# A nanobody against Kurthia thioredoxin

Target, thioredoxin from Kurthia: MSILHITNPQQINEQVATNKMVVLNFWATWCGPCRMFAEVLEQLDDNNDDIQVLKVNVDEHPEISEKFDVMGIPHTRVILNNSMYEPLVGHIPLEQLEPMLRSEIDGQ

Starting nanobody, numbered sequentially along its chain: QVQLVESGGGSVQAGGSLRLSCAASGQTLSISLMGWFRQAPGKEREGVAALLTNSGKTYYADSVKGRFTVSLDNAKNTVYLQMNSLKPEDTALYYCAADDLNFNLTLEPGEYDYWGQGTQVTVSA

Backbone model:
């Protein structure tokens, strides 16, 4: 799958409808930890056909960021089926993130 | 920026059926959650049924399970509530509600940003 950069809120709704898991990441160009986490998200997307990564630039889309109560970045929301999980804040290494997400998908 | 308009309310004898409609208009493309609520005189507003527009998944209050069915016509941005086997206890003002970018299937009224004006349902014994 390819990482999708969100340009409007309808795209989020569409991707949640068509993917088992959505990983919605809020970021900005000035955010150093966001740049490190972007590499983790690329690998996550490359490794997992059942996970769609969506990225929202908070400077371009403050209205979307407000809806998800984004207070700091990187900020990540995981949506699996009918459930939106509590936020994951900050950089998380792939070795920690990927097993956590696989456990949720496989354990449901 | 979203308007919800309910219709289909009325009076019916116990055991009868009614179908409520809720048409959504305005900036509807990010709406992900729609629901039906009701309020009887002297009571708190309560959730009846909810639907996620992306998956079609539904959730019902225990008091209406098996009797009420919520459904969606995506082409018309219209949600329906089919109410069968109606009881006097179902008498209430019924509200349509919606929220954008909310993917939790819930009957909590505080989770919904947009509300209709309501349509009255009266069930006689």

All structures and binding outcomes here are predictions from modelling, not measurements.

## CDR3 and CDR1 at the target's helices

D113Y, in the binder's CDR3, is expected to weaken binding. D113 forms a salt bridge with target K67, whereas tyrosine finds no stable partner. The helical lysine seems to need a complementary charge, and the starting design remains the current lead.

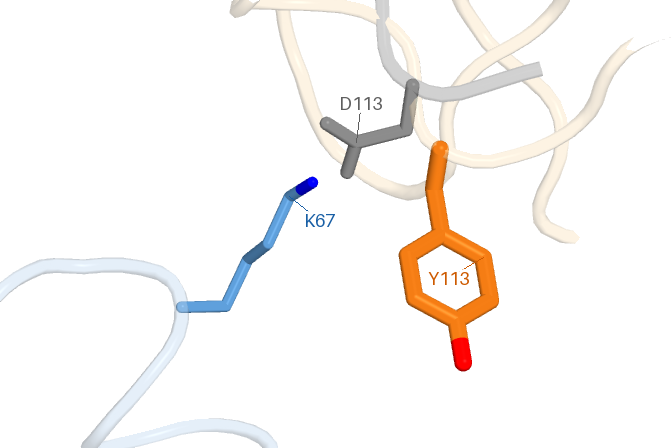
D113Y near target K67, with the old side chain gray, the new one orange and target residues blue. Each close-up shows one of several predicted models, with close polar atoms joined by dashes; the discussion ignores those that don't recur across predictions.

If CDR3 takes on F103L, engagement with the target will likely be impaired. F103 rests against target I12, N13 and V16 in a helix and I79 in a strand. The leucine variant cannot be placed with confidence, perhaps because a smaller side chain covers this largely nonpolar patch poorly.

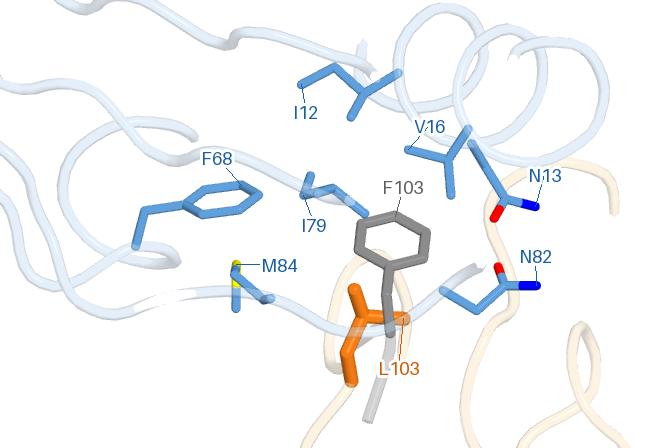
F103L with target I12, N13, V16, F68, I79, N82 and M84.

The forecast for L101Q, also in CDR3, is a large loss of affinity. L101 nestles among target P9, I12, K67 and F68, while glutamine yields no reliable pose. Burying an amide among these hydrocarbon surfaces would probably cost it hydrogen bonds to water.

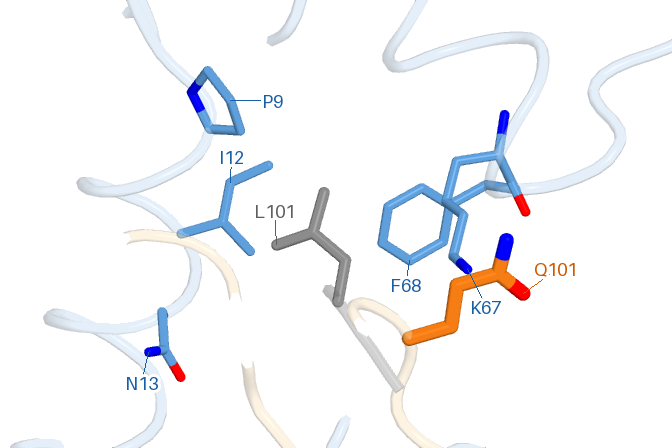
L101Q overlaid on the earlier design's pose, with target P9, I12, N13, K67 and F68.

Computed against the current lead, I31H in CDR1 is negative for binding. I31 hydrogen-bonds to target N13 through its backbone, and with histidine the pose becomes uncertain. Histidine has the same backbone groups, so the isoleucine side chain may matter indirectly, by shaping the loop.

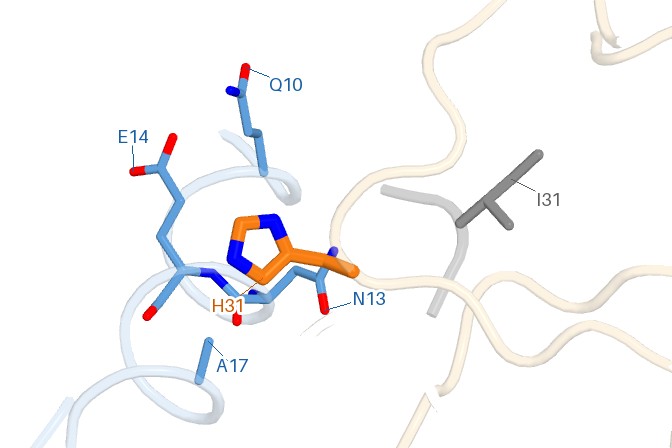
I31H overlaid on the earlier design's pose, with target Q10, N13, E14 and A17.

Against the current lead, L101P likely loses on binding by a wide margin. Leucine's packing around target I12 and F68 gives way to an unresolved binding mode. Proline is nonpolar, but it has less reach and restricts the backbone, either of which could spoil the fit.

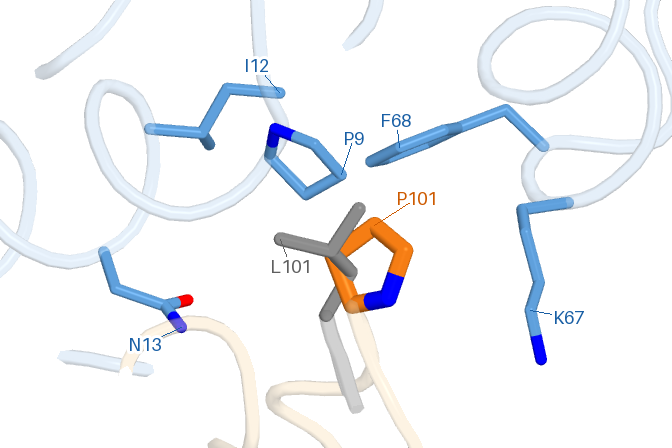
L101P with target P9, I12, N13, K67 and F68.

The predicted grip of the F103H variant loosens sharply. No trustworthy pose emerges to replace phenylalanine's contacts around target V16 and I79. Histidine keeps an aromatic ring but is smaller and more polar. Together with F103L, this suggests that the patch needs both bulk and hydrophobicity.

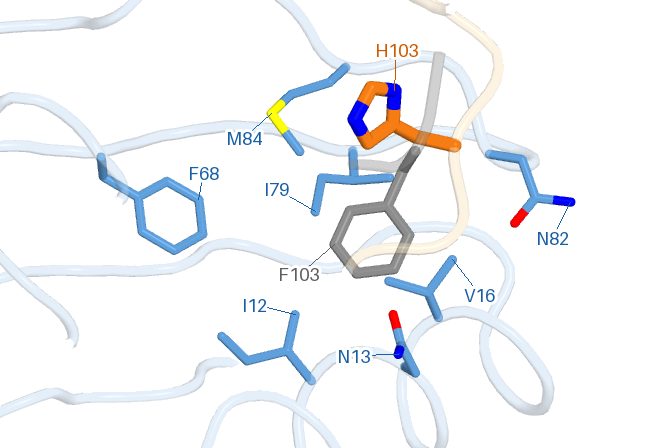
F103H with target I12, N13, V16, F68, I79, N82 and M84.

I31N is expected to weaken binding greatly. As with histidine, the complex is too uncertain to show whether the backbone bond to target N13 survives. Both replacements are polar and lack isoleucine's branching next to the backbone, so either property may help position CDR1. None of these substitutions is kept.

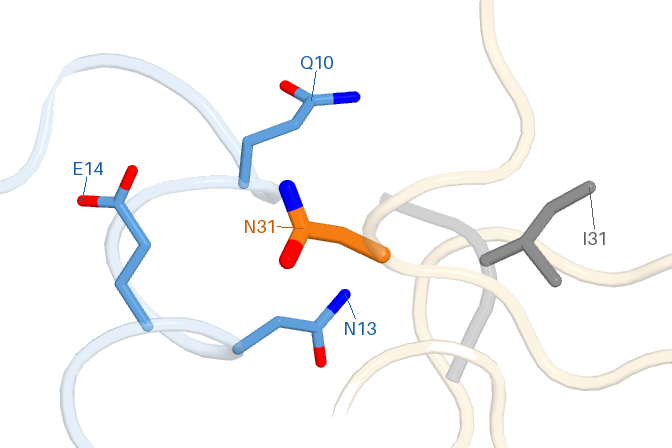
I31N with target Q10, N13 and E14.

## The CDR2 edge

If CDR2 takes on K57T, engagement will likely be preserved. K57 only grazes N81 in a target loop, and threonine makes no lasting contact, so little seems to be at stake. The current lead stays unchanged.

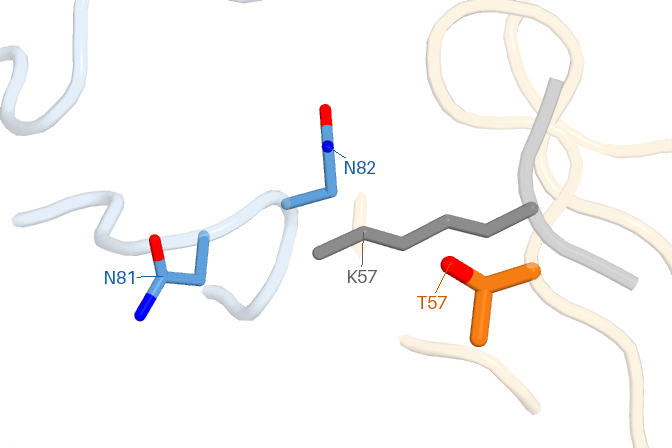
K57T with target N81 and N82.

## Around target K67 and Q10

For D100E in CDR3, a gain in affinity is probable. D100 meets target K67 with both a backbone hydrogen bond and a salt bridge, while E100 keeps only the backbone bond. The contacts therefore do not explain the gain, though the longer acid may suit the loop's shape better. This variant becomes the current lead.

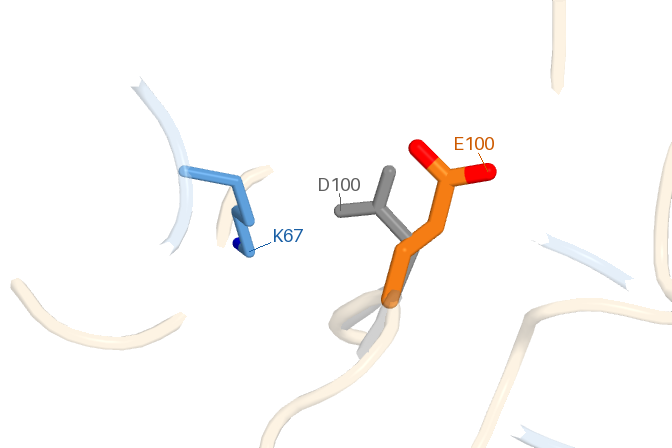
D100E with target K67.

Computed against this new lead, L29H in CDR1 is negative for binding. L29 lies against target Q10 and makes a backbone hydrogen bond to target N13. Histidine retains both and adds a hydrogen bond to Q10. That bond may not repay the cost of drawing a polar ring out of water, and leucine stays.

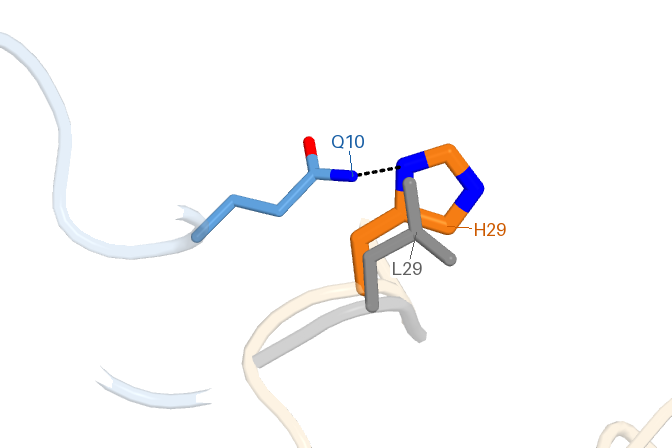
L29H with target Q10.

## CDR2 and the target loop around N82

Against the current lead, L52N in CDR2 likely wins on binding. L52 presses on target N82, whereas asparagine only brushes it, and nearby binder N54 gains a hydrogen bond to N82. A smaller, polar residue plausibly lets the two loops pair their amides. L52N is carried forward with D100E.

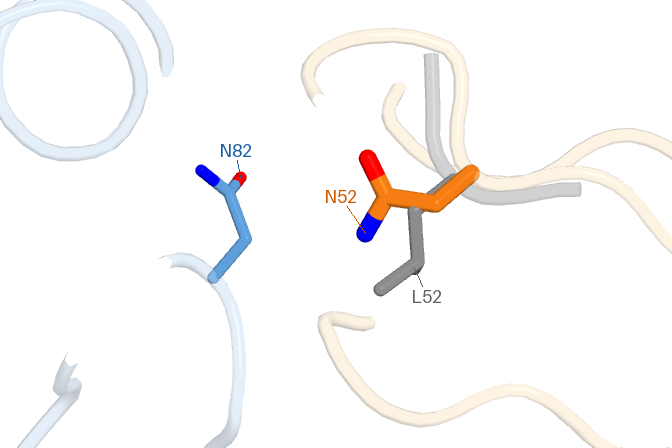
L52N with target N82.

The modelled grip of the K57S variant neither tightens nor loosens. Neither lysine nor serine holds a steady target contact here. Binder N104 gains a hydrogen bond to target S83 without evident benefit, and the substitution is not adopted.

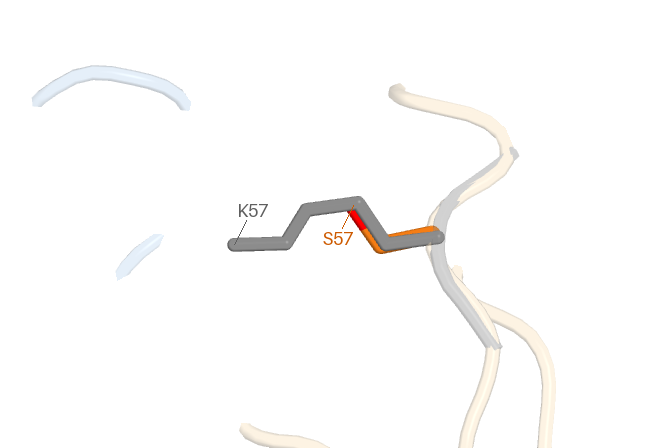
K57S, with no target residue close enough to be drawn.

## Along CDR3

L101R is expected to weaken binding severely. In the current lead, L101 fits against target P9, I12, N13 and F68, while arginine leaves the docking in doubt. A long, charged group probably suits this mostly hydrophobic site poorly. Leucine, which is retained, appears to supply a shape and nonpolar surface that none of its three replacements matches.

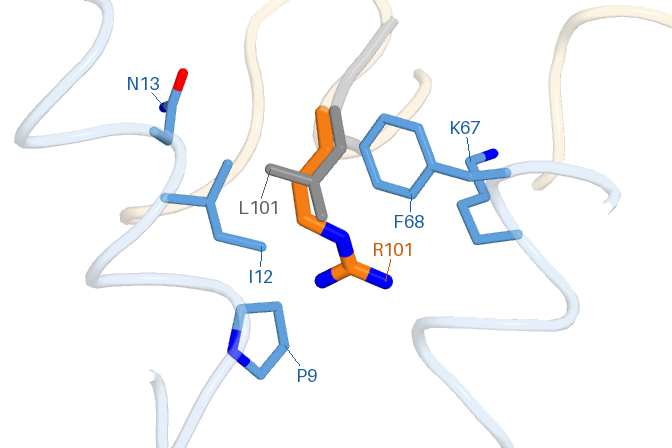
L101R overlaid on the earlier design's pose, with target P9, I12, N13, K67 and F68.

If CDR3 takes on E111K, engagement will likely be enhanced. Neither side chain touches the target consistently, so direct contacts offer no explanation. The charge reversal might act on loop conformation or at long range on this acidic target. E111K joins the current lead.

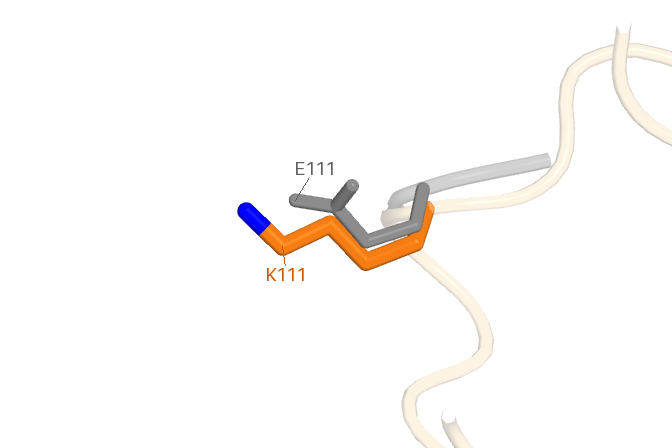
E111K, with no target residue close enough to be drawn.

The forecast for E100D, which restores the starting residue, is a large loss of affinity. E100's backbone bond to target K67 disappears. Aspartate instead touches target P9 and makes backbone hydrogen bonds to target Q10 and N13, while binder F103 gains contact with target F68. These new partners suggest a shifted, less favorable arrangement, and glutamate is again preferred over the shorter acid.

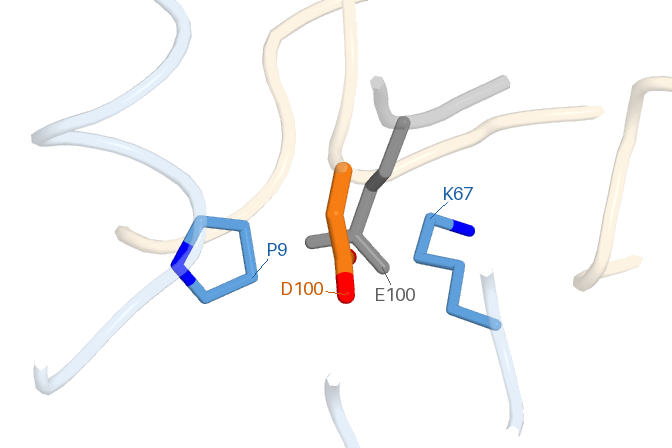
E100D with target P9 and K67.

Computed against the current lead, E100K is strongly negative for binding. Lysine keeps glutamate's backbone bond to target K67, so the contacts alone do not account for the loss. Repulsion between the two lysines is a plausible cause, and E100 stays.

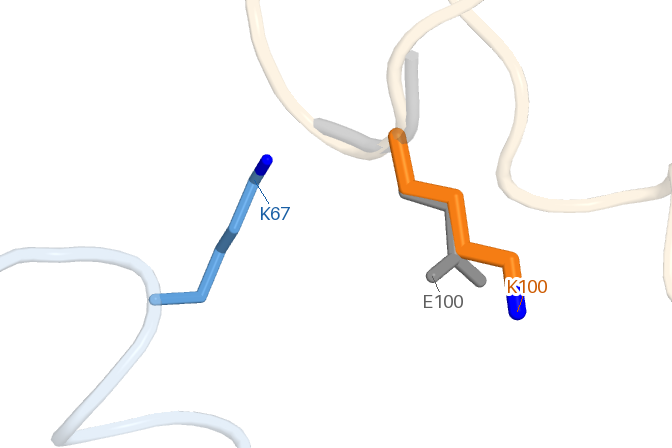
E100K with target K67.

## What the target asks of a binder

The best design combines L52N, D100E and E111K. It has a confidently modelled interface and is predicted to bind far better than the starting nanobody.

Final sequence: QVQLVESGGGSVQAGGSLRLSCAASGQTLSISLMGWFRQAPGKEREGVAALNTNSGKTYYADSVKGRFTVSLDNAKNTVYLQMNSLKPEDTALYYCAADELNFNLTLEPGKYDYWGQGTQVTVSA

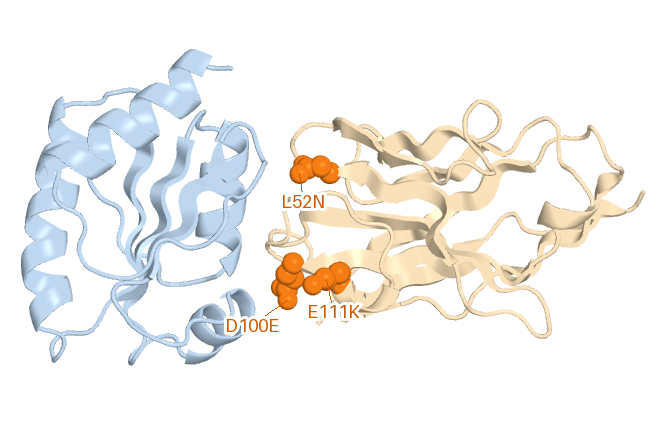
The final complex, with the target pale blue, the binder pale orange and side chains that differ from the start as orange spheres.

The predictions favor a hydrophobic core supplied by CDR3: leucine at 101 against target P9, I12 and F68, and phenylalanine at 103 against target V16 and I79. Smaller, polar or charged replacements are best avoided there. Beside this core, they favor acidic residues around target K67. Binder D113 forms a salt bridge to it, as does the untested D99, and position 100 prefers glutamate to either aspartate or lysine.

In CDR1, the models favor nonpolar L29 and I31, whose backbones bond to target N13. In CDR2 they favor the small, polar N52, with N54 bonding to target N13 and N82. Position 57 tolerates lysine, threonine or serine, while lysine at 111 is preferred to glutamate despite lacking a steady contact. An added hydrogen bond is not enough reason to keep a substitution, since it can accompany a predicted gain, a loss or no change.